Side-chain replacements in an antibody Fv modelled against ferrous iron transport protein A

Target, ferrous iron transport protein A from a Rhodothermaceae bacterium: MVPSPLTSFCDGCTLKICSVYGCAQDRLRDVGIREGAHVEMLKNSDELIVRIESCRIGLRRDMAADVLAVPVSP

Starting Fv: VH: DVQLQESGPSLVKPSQTLSLTCSVTGDSKTTYYWSWIRKFPGNRLEYMGYVDRDGDTYYNPSLKSRISITRDTSKNQYYLDLNSVTTEDTATYYCANGIGEYWGQGTLVTVSA VL: DIVLTQSPATLSVTPGNSVSLSCRASQSVSDMLHWYQQKSHESPRLLIKFASRSASGIPSRFSGSGSGTDFTLSINSVETEDFGMYFCQQSSNTGSTFGGGTKLEIK

Modelled complex:
């Protein structure tokens, strides 16, 4: 699976972050959206909501489009 | 900034294994996966695959039976092995980070008897 | 595999004029389409990512548009340094493929 923007994944997917780009990348890494992290897509709509461990993180779509991920195998 | 450099033999005989190394210097902490791409004579590019920091890989299905991409994180090096080469594997081989923000210089590998 | 067809194969232009390069996908790739430049004796250079987003340090005369199957790279007021090969790449969930390239040359 070639890494794809976070915005391309369905609700309920468990993902591994591969790249973080964009001007907000440091802020994203500070909240746990960083290379190697596992996240769960909770809601993919006008904004994204993901879960990292026990925390829910809201992302604007433009910020999430600069985050690339792959699905985690079951 | 990140710098990538390919190295390996420039000539390989048919049926042998082509083995290349990508050496990465600079700030590699933001790059999580490294890709191999080749350019054939006639300007055709082919995406070969990647390896990430965890050792997980993706291989182009057309190469799946012959390709291996590995890494040594302590040396910051990434390796391409392509088995059972033919003259059709003659190409310039590149390594690149992620979606290609940085590319190596490329190394021409000729497969000839 | 998703086939990317680039046209024209060769484009001759006088510096200062504007050009458009086409990339057409055999099936939808959404916005998962990237543009690269490769000059003689150089490695590829990322110009446009995700159809329309400029890569870092790319001059504003380069812009990308399109989604789905039809994509365009536009170069306003071509400069002599712009001559070389241009490639599109799709990176969909099924894999990654490149177009055959467009050669931009001086008229």
């Amino acid at each position: 699976m070639v890494p794809s923007p976070l915005t391309s994944f369905c609700d309920g997917c468990t993902l591994k972050i591969c790249s973080v780009y964009g001007c907000a990348q440091d802020r994203l890494r500070d909240v746990g959206i960083r290379e190697g992290a596992h996240v769960e897509m909770l809601k993919n709509s006008d904004e994204l909501i993901v879960r990292i461990e026990s925390c829910r993180i809201g992302l604007r779509r433009d910020m999430a489009a600069d985050v690339l991920a792959v699905p985690v195998s079951p | 900034d990140v710098q990538l450099q390919e190295s390996g033999p420039s000539l390989v005989k048919p049926s042998q294994t082509l083995s290349l190394t990508c050496s990465v210097t600079g700030d590699s902490k933001t790059t999580y996966y490294w890709s191999w791409i080749r350019k054939f004579p006639g300007n055709r590019l082919e995406y070969m695959g990647y390896v990430d920091r965890d050792g997980d890989t993706y291989y182009n299905p057309s190469l799946k039976s012959r390709i291996s991409i590995t890494r040594d994180t302590s040396k910051n090096q990434y390796y391409l092995d392509l088995n059972s080469v033919t003259t059709e594997d003659t190409a310039t081989y590149y390594c690149a980070n992620g979606i290609g923000e940085y590319w190596g210089q490329g190394t021409l590998v000729t497969v000839s008897a | 595999d998703i086939v990317l067809t680039q046209s024209p194969a060769t484009l001759s232009v006088t510096p200062g004029n504007s050009v458009s390069l086409s990339c057409r996908a055999s099936q939808s790739v959404s916005d998962m389409l990237h543009w690269y430049q490769q000059k003689s004796h150089e490695s590829p250079r990322l110009l446009i990512k995700f159809a329309s987003r400029s890569a870092s340090g790319i001059p504003s005369r380069f812009s990308g548009s399109g989604s789905g199957t039809d994509f365009t790279l536009s170069i306003n007021s071509v400069e002599t340094e712009d001559f070389g090969m241009y490639f599109c790449q799709q990176s969909s969930n099924t894999g990654s493929t490149f177009g055959g390239g467009t050669k931009l040359e001086i008229k």

The site comprised the target's N-terminal segment (Met1 to Pro5), loop residues Tyr21 and Glu35, strand residues Lys16 to Ser19, Gly36, Leu68 and Val70, and helical residues Arg29, Asp62, Ala65 and Asp66. Antibody residues carry H: for the heavy chain or L: for the light chain, and unprefixed residues belong to the target. Numbering is sequential along each chain and follows no antibody scheme.

All structures and binding effects reported here, however plausible, were computed and not measured. Each trial modified the incumbent, the best design up to that point. The first incumbent was the starting Fv, which could not be placed on the target with confidence.

Trial 1. The variant with H:Tyr32→Lys (CDR-H1), L:Phe50→Ile (CDR-L2) and L:Ser96→Val (CDR-L3) was predicted to be a weaker binder than the incumbent. It gave up aromatic rings in both chains and added a positive charge. Neither design had a reliable pose, so no contact could explain the decline.

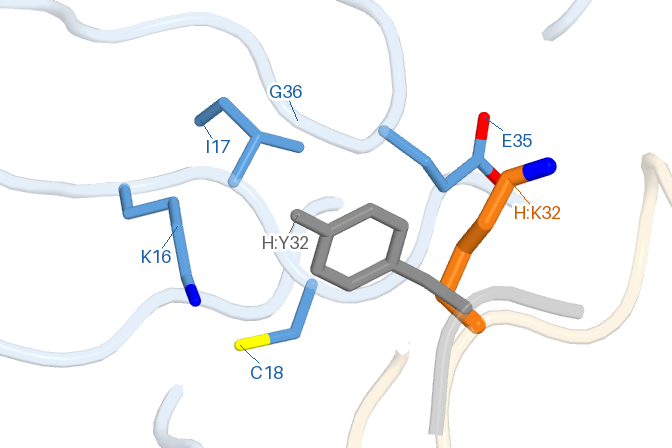
H:Tyr32→Lys near Lys16, Cys18 and Glu35, with the old side chain gray, the new one orange and target residues blue. These views use one predicted model apiece and draw its polar contacts as dashes; the text counts only contacts that most of the models share.

Trial 2. The variant with H:Thr30→Glu (CDR-H1), H:Asp56→Trp (CDR-H2) and H:Gly98→Ile (CDR-H3) looked like a worse binder in the model. All three side chains grew, and CDR-H3 lost a flexible glycine. Placement remained uncertain and the cause was unresolved, so the starting Fv stayed.

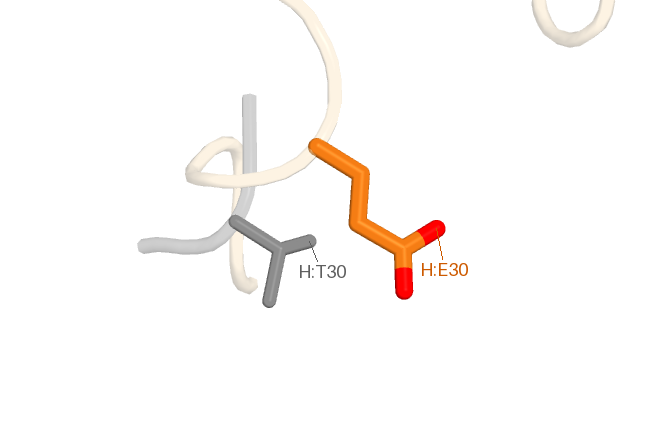
H:Thr30→Glu, with the old binder superimposed on the new pose and no target residue near enough to draw.

Trial 3. For L:Phe50→Leu (CDR-L2) with L:Asn93→Pro (CDR-L3), the computed result was an improvement. A defined pose emerged, in which L:Leu50 lay against Asp66 and L:Pro93 against Met1. Leucine may have fitted the helix surface more easily than a rigid aromatic ring, while proline may have stiffened its loop and offered the methionine a nonpolar partner. Their contributions could not be separated, and both were carried forward.

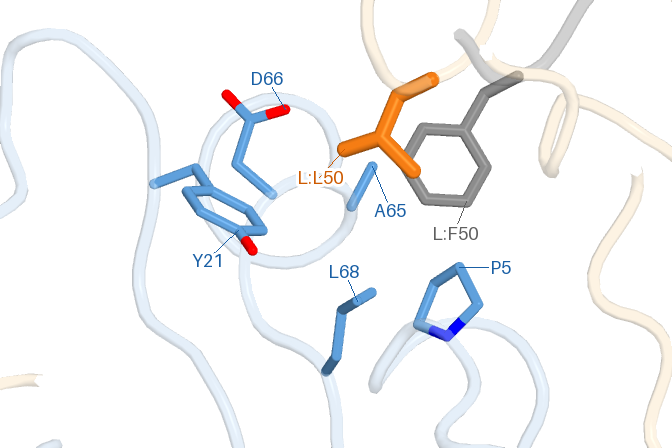
L:Phe50→Leu with Pro5, Tyr21, Ala65, Asp66 and Leu68.

Trial 4. With H:Asp52→Thr and H:Arg53→Pro in place in CDR-H2, predicted binding fell sharply. H:Asp52 had formed a salt bridge with Lys16, whereas H:Arg53 had made no consistent contact. The variant had no dependable pose. Neutral threonine could not replace the carboxylate's charge, a plausible cause, although proline might also have altered the loop.

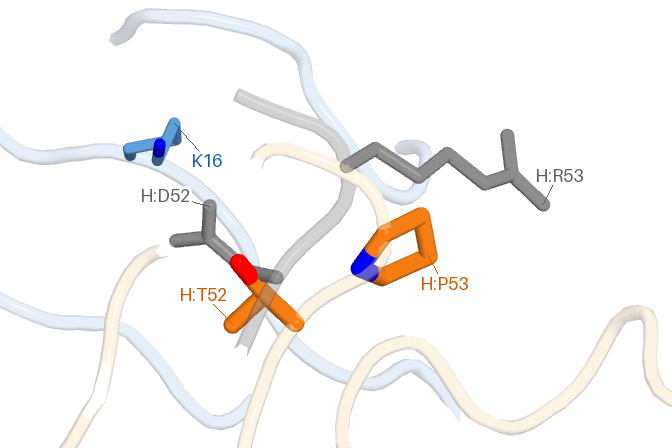
H:Asp52→Thr and H:Arg53→Pro with Lys16.

Trial 5. For H:Tyr32→Asn, H:Arg53→Pro and L:Ser91→Thr (CDR-L3), the predicted outcome was a large loss of affinity. H:Tyr32 had rested against Lys16, Cys18, Glu35 and Gly36, while L:Ser91 had only grazed Val2 and H:Arg53 had no stable partner. The variant could not be positioned reliably. Asparagine was probably too small and polar to cover the surface that the ring had occupied, though the other replacements may have contributed.

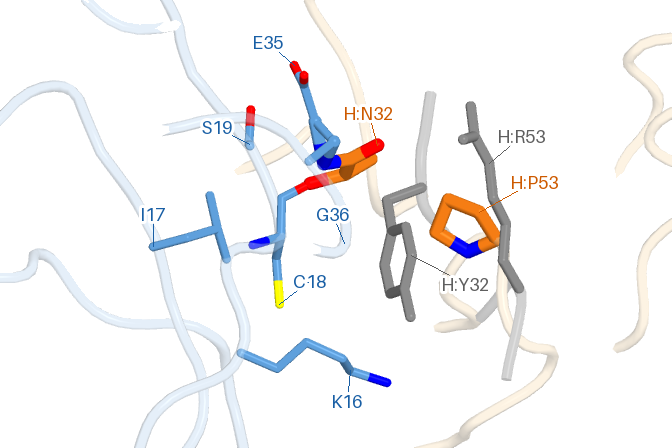
H:Tyr32→Asn and H:Arg53→Pro with Lys16 to Ser19, Glu35 and Gly36.

Trial 6. H:Tyr50→Phe (CDR-H2) and H:Arg53→Pro left the Fv a much weaker binder by prediction. H:Tyr50 had hydrogen-bonded to the backbone of Met1 and packed against Pro3. Phenylalanine kept the ring but lacked the hydroxyl, and the pose became uncertain. The hydroxyl may therefore have helped to hold the target's N terminus, but the accompanying proline again confounded the comparison.

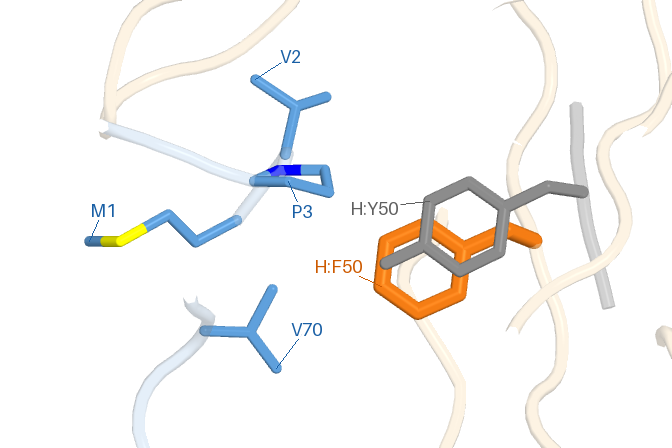
H:Tyr50→Phe with Met1, Val2, Pro3 and Val70.

Trial 7. The variant with H:Tyr58→Gln (CDR-H2) and H:Ile99→Tyr (CDR-H3) was predicted to bind far more weakly than the incumbent. H:Tyr58 had covered Met1 and Val2, and H:Ile99 had leaned on Tyr21. No trustworthy pose remained. Glutamine offered little surface for the nonpolar N-terminal side chains, and the larger residue at H:99 may have crowded Tyr21.

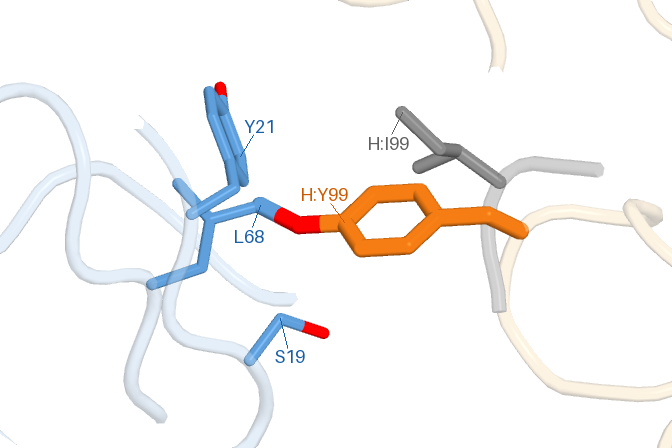
H:Ile99→Tyr with Ser19, Tyr21 and Leu68.

Trial 8. The variant with L:Arg53→Tyr (CDR-L2) and L:Ser92→Val (CDR-L3) looked like a far worse binder in the calculation. L:Arg53 had formed a salt bridge with Asp66, while L:Ser92 had merely brushed Val2. The variant's placement was unreliable. Removal of the positive charge facing the acidic helix was the more evident explanation, although it was not tested alone.

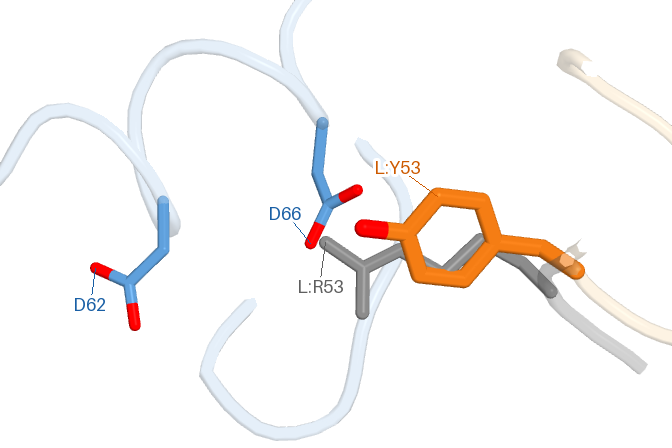
L:Arg53→Tyr with Asp62 and Asp66.

Trial 9. For H:Tyr58→Ile, H:Ile99→Phe and L:Ser92→Gly, the modelled result was a major setback. These positions had contacted Met1 and Val2, Tyr21, and marginally Val2, respectively, and the variant had no well-defined pose. Nonpolar character alone may not have replaced the flat ring at H:58. However, as in trial 7, H:99 also became aromatic, and the glycine could have loosened CDR-L3.

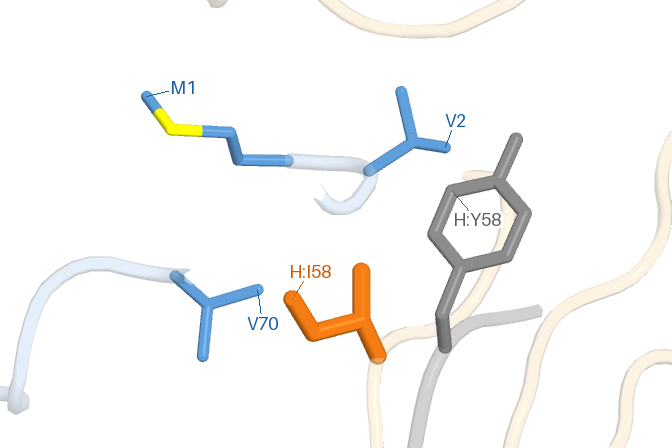
H:Tyr58→Ile with Met1, Val2 and Val70.

Trial 10. With L:Ala55→Glu (CDR-L2) and L:Ser92→Ile in place, predicted binding rose. Position L:55 had no persistent target contact before or after. L:Ile92 lightly touched Ser4 as well as Val2, and neighboring L:Pro93 gained a backbone-to-backbone hydrogen bond with Val2. The branched side chain may have settled CDR-L3 against the N-terminal segment, but this was tentative: the similar valine had appeared in the losing variant of trial 8, and an indirect effect of the glutamate was possible. Both replacements entered the incumbent.

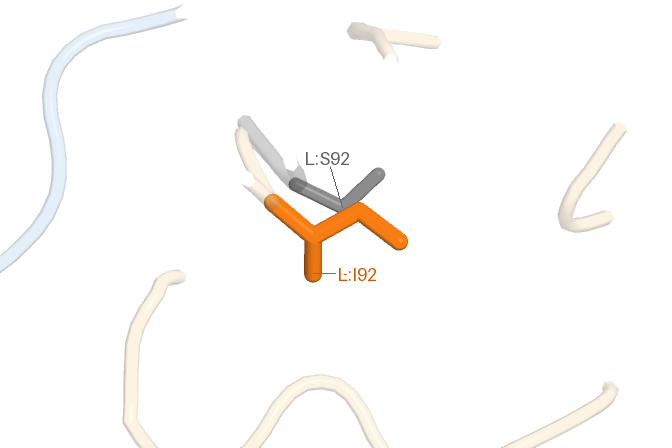
L:Ser92→Ile, with no target residue near enough to draw.

Trial 11. For H:Tyr33→Ser (CDR-H1) with L:Ser91→Arg, the predicted outcome was a steep loss of affinity. H:Tyr33 had packed against Pro3 and Cys18, spanning the N-terminal segment and the strand. L:Ser91 had skimmed Val2, Pro3 and Ser4. The variant could not be placed securely. It plausibly left a gap where the ring had been, while bringing a long, charged side chain up to a largely nonpolar stretch.

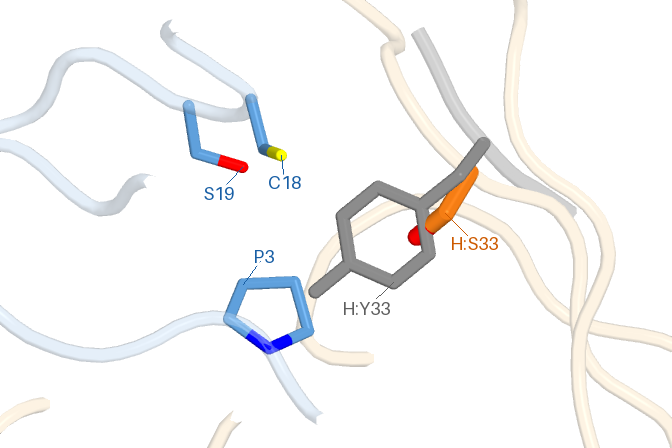
H:Tyr33→Ser with Pro3, Cys18 and Ser19, the variant being superimposed on the earlier design's pose.

Trial 12. H:Thr30→Ser and L:Arg53→Asn left the Fv a weaker binder in the model. The pose survived. H:Ser30 kept a faint contact with Glu35 but lost the one that threonine had made with Arg29. L:Asn53 hydrogen-bonded to Asp66, replacing the arginine's salt bridge and packing. Together with trial 8, this suggested that a neutral partner served Asp66 less well than a long, positively charged one.

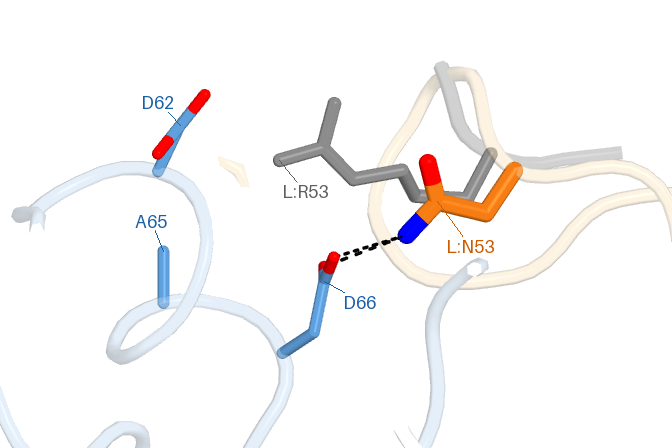
L:Arg53→Asn with Asp62, Ala65 and Asp66.

Trial 13. The variant with L:Ser91→Lys and L:Ser96→Ala was predicted to be a weaker binder than the incumbent. Both serines had made only slight contacts, L:Ser91 with Val2 to Ser4 and L:Ser96 with Val2, yet the pose became uncertain. Such contacts explained little. Lysine may have lacked room, or the serine hydroxyls may have supported the shape of CDR-L3.

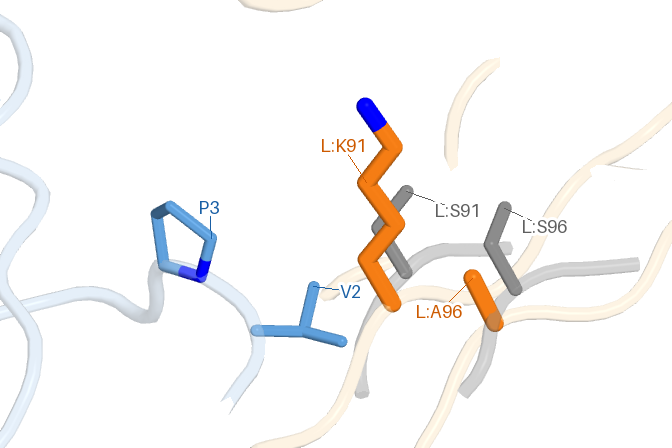
L:Ser91→Lys and L:Ser96→Ala with Val2 and Pro3.

Trial 14. The variant with H:Tyr58→Asn and L:Ile92→Asn looked like a much worse binder by computation. Small polar amides replaced the ring over Met1 and Val2 and the isoleucine beside Val2 and Ser4, and no reliable pose was found. Glutamine, isoleucine and asparagine at H:58 had now all accompanied large predicted losses. This was consistent with a need for the ring, although none was tested singly.

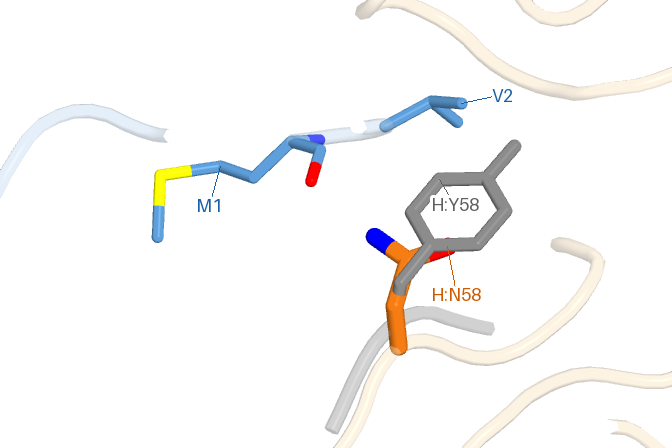
H:Tyr58→Asn with Met1 and Val2.

Trial 15. For H:Tyr32→Asp with L:Ser91→His, the computed result was a severe setback. The tyrosine's packing across Lys16, Cys18, Glu35 and Gly36 and the serine's light contacts with Val2 to Ser4 gave way to an uncertain pose. Lysine, asparagine and aspartate at H:32 had all appeared in losing variants, suggesting that ring surface mattered more than charge. Every residue tried at L:91 was also larger than serine, so crowding there remained an alternative.

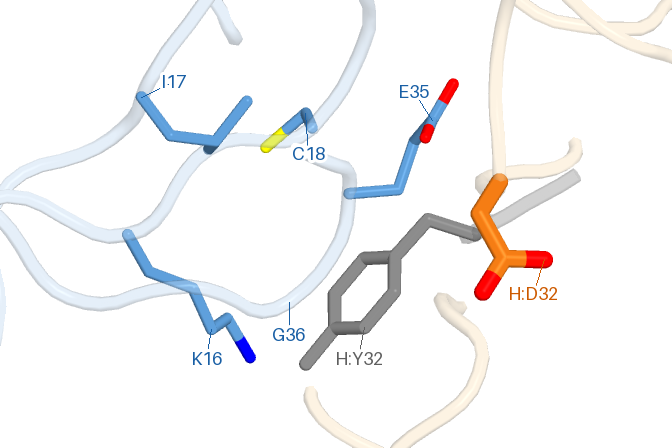
H:Tyr32→Asp with Lys16, Ile17, Cys18, Glu35 and Gly36.

Trial 16. With H:Thr31→Ser (CDR-H1), H:Arg53→Pro and H:Glu101→Asp (CDR-H3) in place, predicted binding rose substantially. H:Ser31 hydrogen-bonded to Ser19, where threonine had made no consistent contact. H:Asp101 preserved the glutamate's hydrogen bond and packing with Tyr21, and H:Pro53, like the arginine, had no stable partner. Elsewhere, H:Tyr32 gained a backbone-to-backbone hydrogen bond with Cys18, and H:Lys29 packed against Arg29 despite their like charges. Packing of H:Ile99 against Tyr21 and of L:Met32 against Ser4 was lost. The smaller side chains may have let CDR-H1 sit closer to the strand, but no replacement could be credited alone. The tolerance of H:Pro53 here suggested that its companions had caused the losses in trials 4 to 6, although the incumbent had since changed. All three replacements were kept.

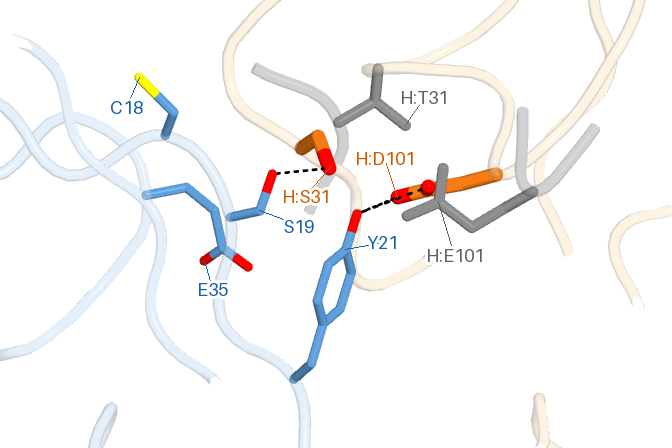
H:Glu101→Asp and H:Thr31→Ser with Cys18, Ser19, Tyr21 and Glu35.

The best design overall was that of trial 16, which had a confidently modelled interface and was predicted to bind far better than the starting Fv. It carried H:Thr31→Ser, H:Arg53→Pro, H:Glu101→Asp, L:Phe50→Leu, L:Ala55→Glu, L:Ser92→Ile and L:Asn93→Pro.

Final Fv: VH: DVQLQESGPSLVKPSQTLSLTCSVTGDSKTSYYWSWIRKFPGNRLEYMGYVDPDGDTYYNPSLKSRISITRDTSKNQYYLDLNSVTTEDTATYYCANGIGDYWGQGTLVTVSA VL: DIVLTQSPATLSVTPGNSVSLSCRASQSVSDMLHWYQQKSHESPRLLIKLASRSESGIPSRFSGSGSGTDFTLSINSVETEDFGMYFCQQSIPTGSTFGGGTKLEIK

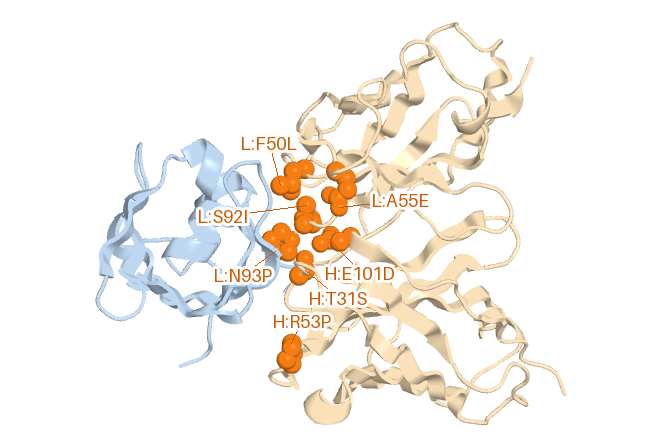
The final complex, with the target pale blue, the binder pale orange and side chains that differ from the start as orange spheres.

Because every trial combined replacements, the preferences at individual positions were inferences. The predictions favored tyrosines across the strand and N-terminal segment: H:Tyr32 over Lys16, Cys18, Glu35 and Gly36, H:Tyr33 between Pro3 and Cys18, H:Tyr58 over Met1 and Val2, and H:Tyr50 with its hydroxyl available to the Met1 backbone. They also favored complementary charges, with H:Asp52, H:Asp54 and H:Asp56 around Lys16, and L:Arg53 opposite Asp66.

Around this core, the favored design used short polar side chains, H:Ser31 for Ser19 and H:Asp101 for Tyr21, which also packed against framework residue L:Lys49. Nonpolar side chains completed the interface, with L:Leu50 against Asp66, L:Met32 against Pro5 and Leu68, and L:Ile92 and L:Pro93 along the N-terminal segment. Backbone hydrogen bonds joined H:Tyr32 to Cys18 and L:Pro93 to Val2. The predictions disfavored variants that replaced those tyrosines, neutralized H:Asp52 or L:Arg53, enlarged L:Ser91 or put an aromatic ring at H:99.